# Mutations in a minibinder against a Faecalicoccus pleomorphus sugar O-acetyltransferase

The starting design is a 68-residue minibinder with two strands and two helices, modelled against a sugar O-acetyltransferase from Faecalicoccus pleomorphus. Every structure and binding outcome described here is computed, not measured.

Target sequence: MASFYIPLPTWIITQTFYSSNHTSFNFWIKPPFYCDYGYNIYIDKNVMFNYACVILDVCPVRIGEHTMIGPNTHIYTSCHSLDSNERLLDVEFGKPVTIGKNVWIGGNCTILPEVTIGDNAVIGAGSVVTKDIPNDSIAIGNPARIKQK

Starting design: MIEVMGAINVDGKGIIPIPKEVADDKEAFRRYLLAYKKKIESGQAEPENAKKAIEVIDEVLKELDEMQ

Structure prediction before any mutation:
């Protein structure tokens, strides 16, 4: 039988916080993790982020239950213009990202603004997802493409 | 951009990030939560359910008072 509980100093204030309203609500974030605000990140139960993930949550990022996100994966909702003159004006805008239930996103992926990844999808490691991914599909590459057959 | 060591989930209605700077310091974390609550009250932070976020912050503050 392994020893299963010794509090570590780096986790004294870790968020295994339980209120009377959601004592069974689990999710995992393995540090380091980076975000802009946090309050635009909506995480359902049993979601896991591996090390070094980044979420730029200028607009909502919604992640369905049981989704696993590999290390060093980045989710962007913020954009700057492709036009160089507009960038000098410091214009930034955002588009939301939605990731479904039971999605497996590999490590070193980039999810661009306005993307919806459907339920049960698998995103291969190292992918850049530029367009919506259907339910129950596998997408791989830069840009990510749906694997057929 | 915030480096986060953990997060408090507001019942699926957003997270409250726990910055690295306050993660191991109870009083710093208390001050952070009080400041976060003020940002919500002033509209500087716009969680989808501000009332629930404040309730959760107050619960965590109470639990911090009970820690030794």
């Amino acid at each position: 039988m392994a020893s299963f509980y010794i509090p570590l100093p780096t986790w004294i204030i870790t968020q295994t916080f339980y209120s009377s309203n959601h004592t069974s609500f689990n999710f995992w974030i393995k540090p380091p993790f980076y975000c802009d605000y946090g309050y635009n990140i909506y995480i359902d139960k049993n979601v896991m982020f591996n090390y070094a993930c980044v979420i730029l949550d200028v607009c909502p990022v919604r992640i369905g239950e049981h989704t696993m996100i590999g290390p060093n994966t980045h989710i962007y909702t913020s954009c700057h213009s492709l036009d160089s003159n507009e960038r000098l004006l410091d214009v930034e805008f955002g588009k939301p990202v939605t990731i479904g239930k039971n999605v497996w996103i590999g490590g070193n992926c980039t999810i661009l603004p306005e993307v919806t990844i459907g339920d049960n999808a698998v995103i291969g490691a190292g992918s850049v997802v530029t367009k919506d991914i259907p339910n129950d599909s596998i997408a791989i590459g830069n840009p990510a493409r749906i694997k057929q057959k | 951009m915030i480096e986060v060591m953990g997060a408090i989930n507001v019942d699926g209605k957003g997270i409250i990030p726990i910055p690295k700077e306050v993660a191991d310091d109870k009083e710093a974390f208390r001050r952070y939560l009080l400041a976060y609550k003020k940002k919500i009250e002033s509209g500087q932070a716009e969680p989808e359910n501000a009332k629930k976020a404040i309730e959760v912050i107050d619960e965590v503050l109470k639990e911090l008072d009970e820690m030794q």

The binder's first strand pairs with the target backbone, I2 with target C35 and V4 with target F33. Binder A7 and N9 lie against target F27, and N9 also hydrogen-bonds to the backbone of target I43. In the second strand, binder I15 pairs with target I41, while P17 rests on target G38. Further out, binder A45 meets target Y39, E48 forms a salt bridge with target R62, and V60 contacts target F17.

Each step mutates the parent, the best design up to that point, and is compared with it.

## 1. M1→L, A7→E and F29→W

Introduced together, M1→L, A7→E and F29→W are a large predicted setback for binding. The variant cannot be placed reliably on the target. In the parent, binder M1 touches target Y34, A7 faces target F27, and helical F29 makes no lasting target contact. A charge against the F27 ring is a plausible cost, but it is not tested alone.

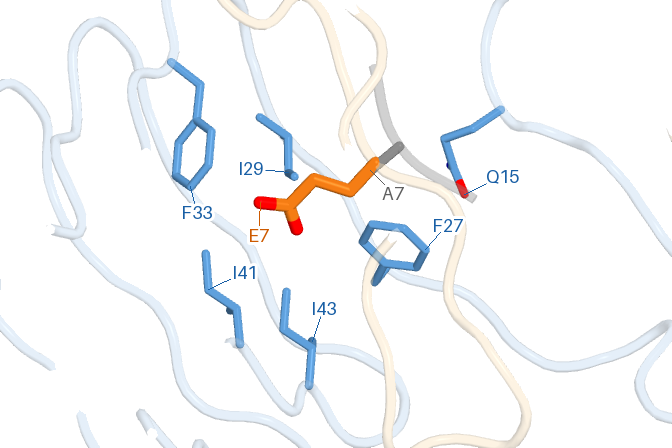
Binder A7→E, overlaid on the parent's pose near target F27, I29, F33 and I43, with the old side chain gray, the new one orange and target residues blue. Only one of the repeated predictions is pictured each time, with dashes for its possible hydrogen bonds; the text follows the consensus of the predictions, so the two can differ.

## 2. N9→E and E48→D

If N9→E and E48→D are introduced, binding is expected to weaken greatly. No dependable pose emerges. Glutamate lacks the amide donor with which binder N9 can bond to the target I43 backbone, and aspartate shortens the reach of position 48 toward target R62. Either could contribute.

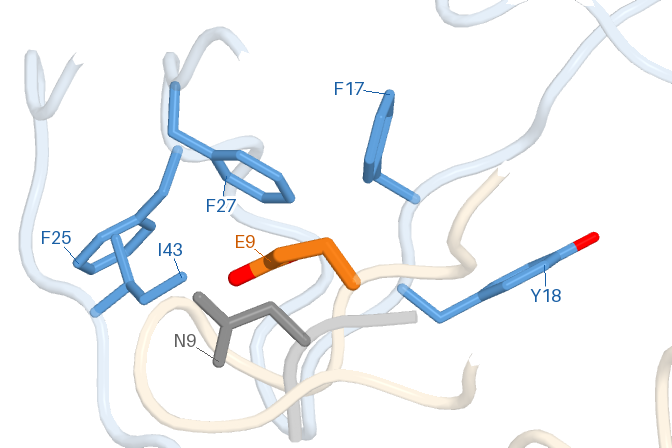
Binder N9→E with target F17, Y18, F25, F27 and I43.

## 3. P17→E, D24→N and E59→S

When P17→E, D24→N and E59→S enter the parent, predicted binding is severely weakened. The binder's position becomes uncertain. In the parent, P17 covers target G38, loop residue D24 touches target T10, and helical E59 has no regular partner. Losing the rigid proline may matter, although the three effects cannot be separated.

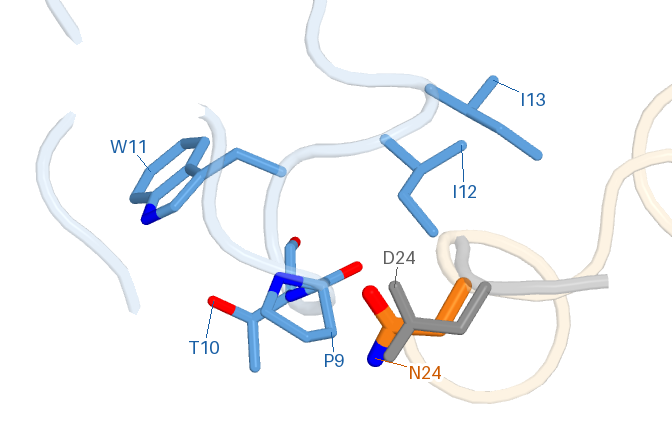
Binder D24→N, overlaid on the parent's pose near target P9, T10 and W11.

## 4. G6→Q

The G6→Q variant is a stronger predicted binder than the parent. Binder G6 has no consistent target contact, whereas Q6 grazes target I13 and F17; the backbone bond from binder I15 to target I41 is lost. These contacts hardly explain the gain, which may instead reflect glutamine holding a strand better than flexible glycine. G6→Q is carried forward.

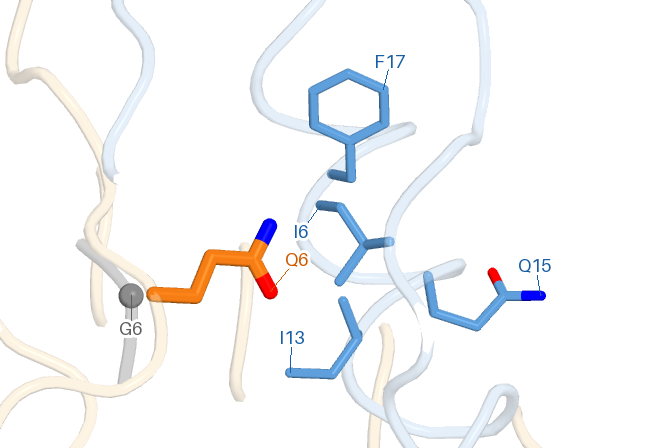
Binder G6→Q with target I6, I13, Q15 and F17.

## 5. M1→R

With M1→R installed, the design is predicted to be an inferior binder. Methionine lies against target Y34, but arginine only brushes target C35, D36 and L56. The binder moves, gaining contacts with target S24 and F25 while losing hydrogen bonds from its Y36 and N49 to target Y37 and Y42. A nonpolar side chain seems better suited to the Y34 ring.

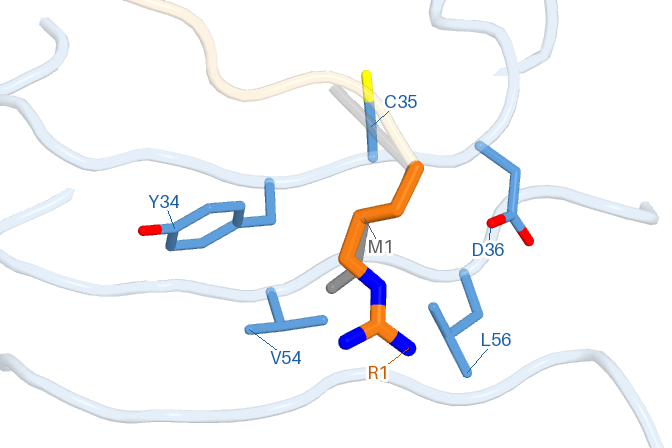
Binder M1→R with target Y34, C35, D36 and L56.

## 6. N9→P and M67→E

Introduced as a pair, N9→P and M67→E are a major setback for modelled binding. Binder P9 still touches target F27 but cannot donate a hydrogen bond to target I43, and E67 gives up methionine's contact with target Q15. The binder is displaced, and its I15 loses a backbone bond to target G38. As in step 2, a lost donor at position 9 is a candidate cause.

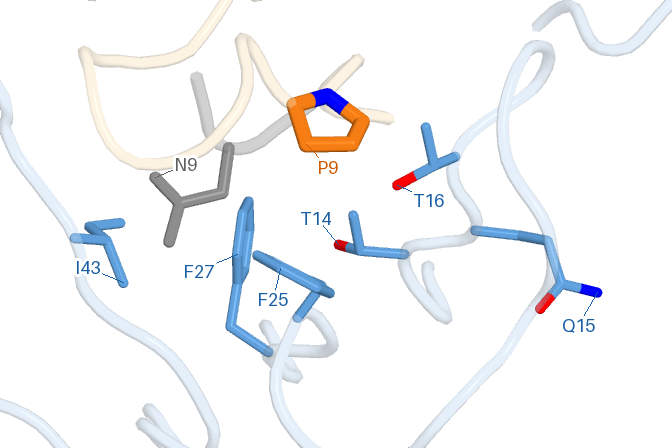
Binder N9→P with target F25, F27 and I43.

## 7. A7→G

If A7→G is introduced, predicted binding falls sharply. The alanine methyl sits against target F27, while glycine only skims target S24, F25, F27 and I29. Binder P17 and A45 lose contact with target G38 and Y39, and new hydrogen bonds from binder N9 and I15 do not compensate. The methyl probably both fills a nonpolar space and steadies the strand.

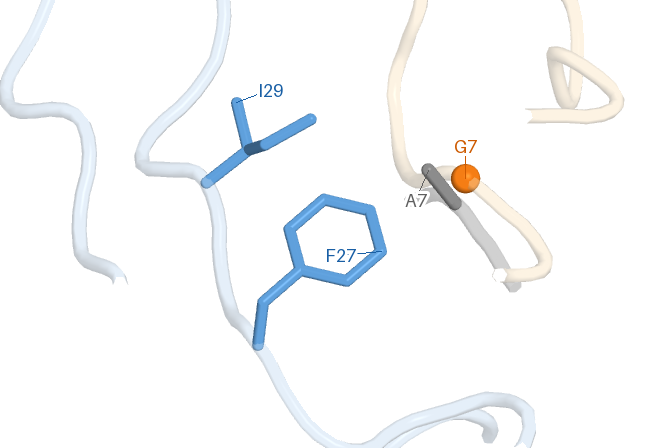
Binder A7→G with target F27 and I29.

## 8. I2→L and I15→M

When I2→L and I15→M are introduced, modelled binding is weakened. Binder L2 keeps its backbone bond to target C35 and adds packing there and at target Y37. Binder M15 reaches target F27 and bonds to target I41 instead of G38. The binder settles differently, losing the hydrogen bonds of its Y36 and N49. Removing two β-branched residues, which favor strands, may offset the added packing.

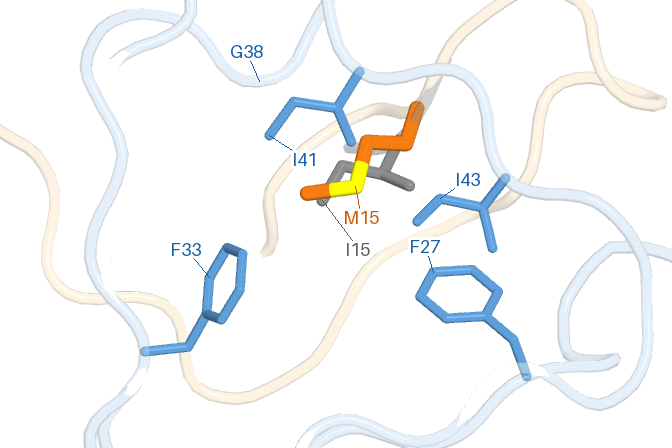
Binder I15→M with target F27, F33, G38, I41 and I43.

## 9. E3→Y and I8→T

The variant with E3→Y and I8→T is a far weaker predicted binder than the parent. Its placement on the target is unresolved. In the parent, E3 lies along target P32 and Y34, and I8 has no persistent target contact. A bulky ring at position 3 or a more polar residue at 8 might disturb the first strand.

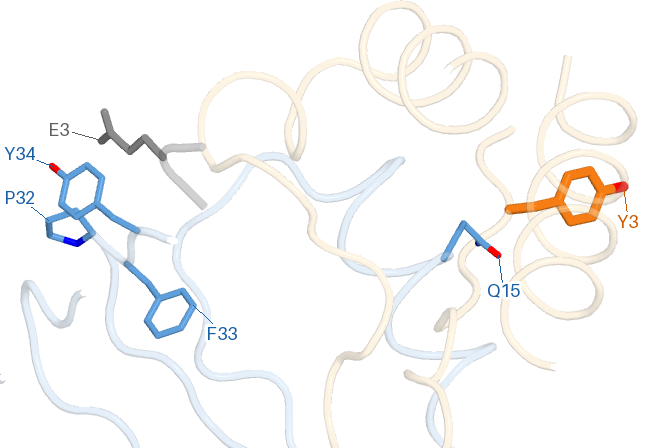
Binder E3→Y, overlaid on the parent's pose near target P32, F33 and Y34.

## 10. I40→A

With I40→A installed, the design is expected to be an equivalent binder. In the first helix, I40 only grazes target Y39, whereas alanine sits against it, and binder P17 gains contact with target Y37. The larger side chain appears dispensable, but the parent is retained.

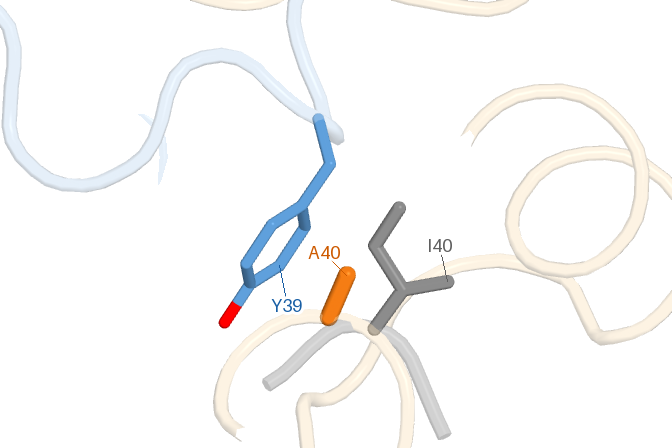
Binder I40→A with target Y39.

## 11. E3→W, G14→T and M67→E

Introduced together, E3→W, G14→T and M67→E are a severe setback for predicted binding. No trustworthy complex results. In the parent, E3 contacts target P32 and Y34, M67 contacts target Q15, and G14 passes close to target G38, Y39, I41 and Y42. Threonine could crowd that approach, though the other mutations also resemble or repeat earlier unfavorable ones.

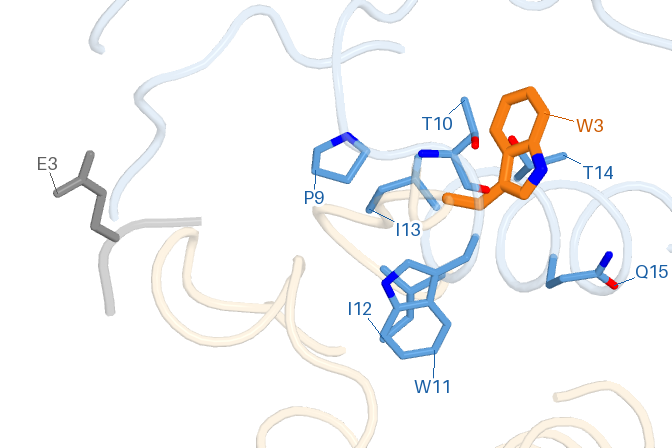
Binder E3→W, overlaid on the parent's pose with target residues P9 to Q15.

## 12. V4→I and P17→V

If V4→I and P17→V are introduced, binding is predicted to weaken drastically. The variant has no well-defined docking position. Parent V4 both pairs with and lies against target F33, while P17 covers target C35 and G38. Both replacements remain nonpolar, suggesting that shape matters at one or both sites.

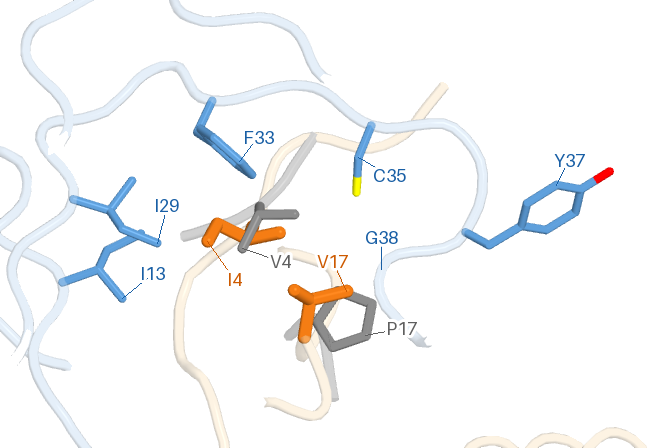
Binder V4→I and P17→V with target I29, F33, C35, Y37 and G38.

## 13. M5→F and A45→L

When M5→F and A45→L are introduced, predicted binding is improved. Binder F5 keeps the contact with target P31, and L45 that with target Y39, each offering more nonpolar surface to a ring. As the binder repositions, its I8 meets target F25 and N9 pairs with target S24, while E3 leaves target P32 and P17 leaves target C35 and G38. Neither mutation can be credited alone, and both are carried forward.

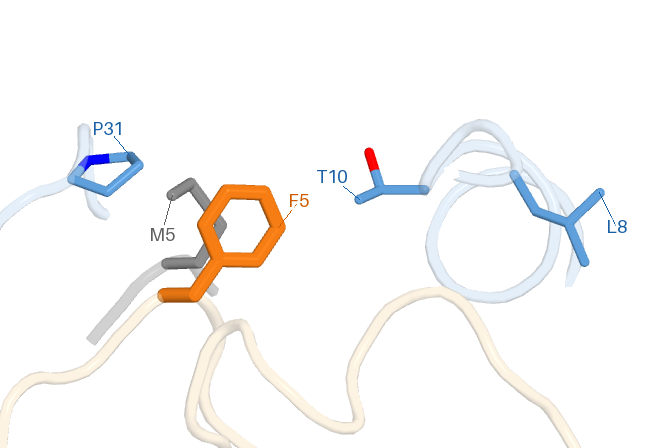
Binder M5→F with target L8, T10 and P31.

## 14. E3→K and V56→L

The variant with E3→K and V56→L is a weaker predicted binder than the parent. Binder K3 still contacts target Y34, while L56, in the second helix, loses valine's faint contact with target S24. The binder moves, breaking the newly gained contacts of its I8 and N9 with target F25 and S24, though others form. Whether charge reversal or the larger helix residue is responsible remains open.

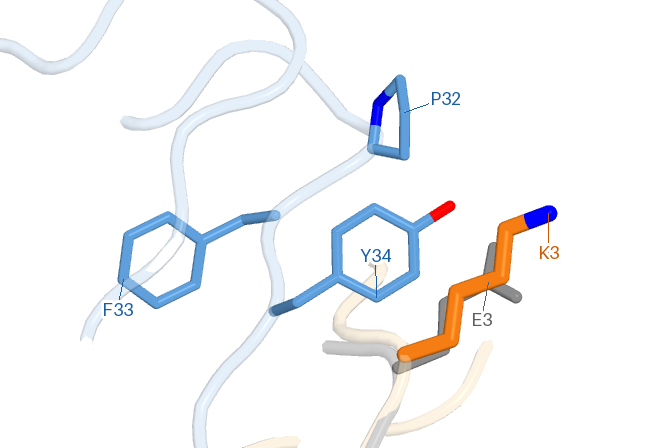
Binder E3→K with target P32, F33 and Y34.

## 15. I8→L and I15→V

With I8→L and I15→V installed, the design is predicted to be a much inferior binder. Binder L8 keeps target F25, and V15 keeps its backbone bonds while adding contact with target F27 and I43. Binder I2 and E63 lose contact with target D36 and F17, but E3 and E48 gain others. The contacts do not account for so large a drop.

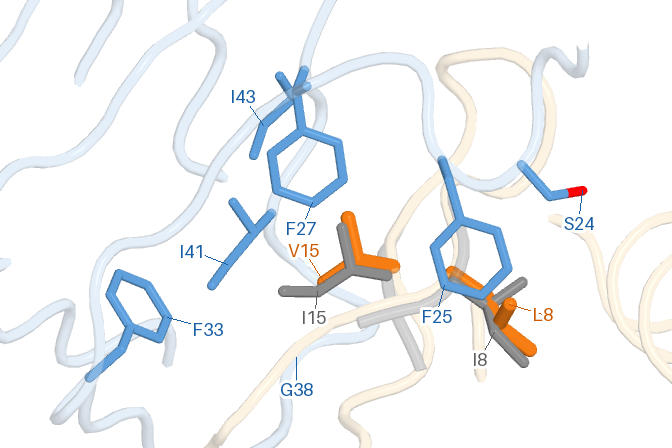
Binder I15→V and I8→L with target F25, F27, G38, I41 and I43.

## 16. Y36→I

Introduced into the parent, Y36→I is a setback for predicted binding. From the first helix, tyrosine lightly touches target Y37 and Y39, while isoleucine holds neither. Binder E48 also trades its salt bridge to target R62 for contact with target Y42. Tyrosine's reach and hydroxyl group probably suit this loop better.

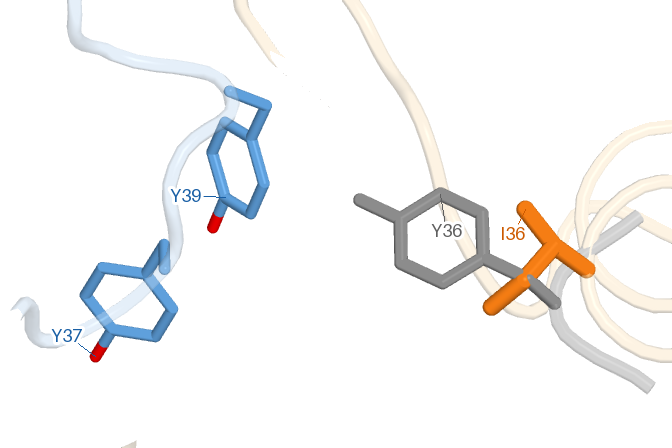
Binder Y36→I with target Y37 and Y39.

## 17. D25→Q, R31→E and G43→A

If D25→Q, R31→E and G43→A are introduced, binding is expected to improve. None of the original residues has a lasting target contact. Now binder Q25 reaches target Y5 and A43 meets target Y39, while E31 remains unengaged. In an adjusted pose, binder P17 regains target C35 and G38 and Y36 bonds to the target Y37 backbone, though F5 and I8 leave target P31 and F25. The new ring contacts, and alanine's preference for helices, may explain the shared gain. All three mutations are kept.

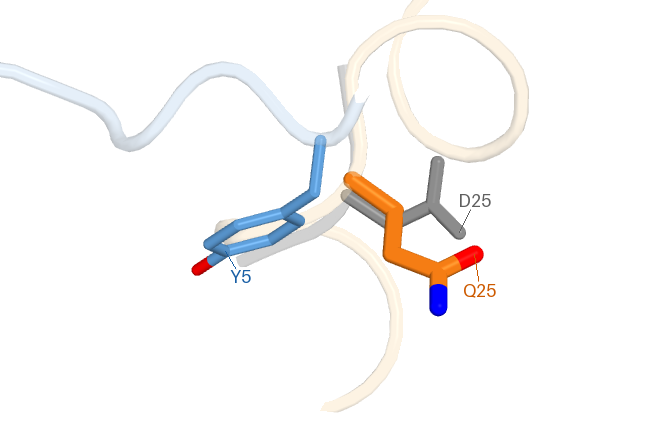
Binder D25→Q beside target Y5, with the parent overlaid on the new pose.

## The resulting design

The best design carries M5→F, G6→Q, D25→Q, R31→E, G43→A and A45→L. Its interface is modelled with confidence, and its predicted binding is far better than that of the starting design.

Final sequence: MIEVFQAINVDGKGIIPIPKEVADQKEAFREYLLAYKKKIESAQLEPENAKKAIEVIDEVLKELDEMQ

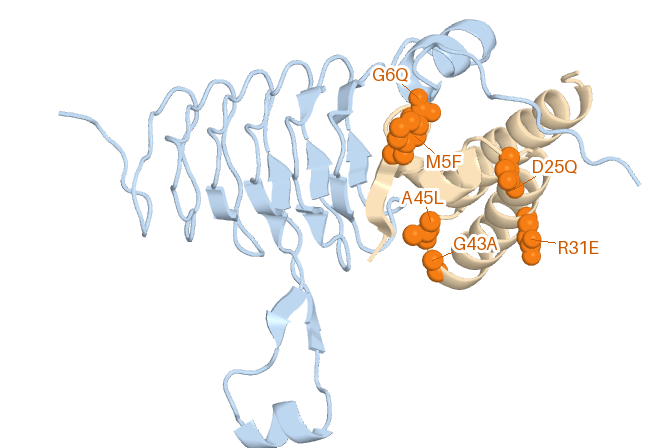
The final complex, with the target pale blue, the binder pale orange and side chains that differ from the start as orange spheres.

## What the predictions favor

The predictions favor a binder whose strands pair with the target backbone, through I2 and V4 at target C35 and F33, and I15 at target G38 and I41. Target F27 suits a small nonpolar side chain at binder position 7, beside an asparagine at 9 that bonds to the target F25 and I43 backbone. Methionine at binder position 1 covers target Y34, and proline at 17 covers target C35 and G38.

Around this core, target Y39 accepts binder Y36 and nonpolar A43 and L45. Binder D24 and Q25 engage target Y5, N49 bonds to target Y42, and V60 and E63 lie against target F17. Glutamine is preferred over glycine at binder position 6.

The clearest changes to avoid are glycine at binder position 7, arginine at 1 and isoleucine at 36, each tested alone. Replacing binder E3, I8, N9, I15 or P17 always lowers predicted binding, but only in combination with other mutations, so the case for keeping each is less certain.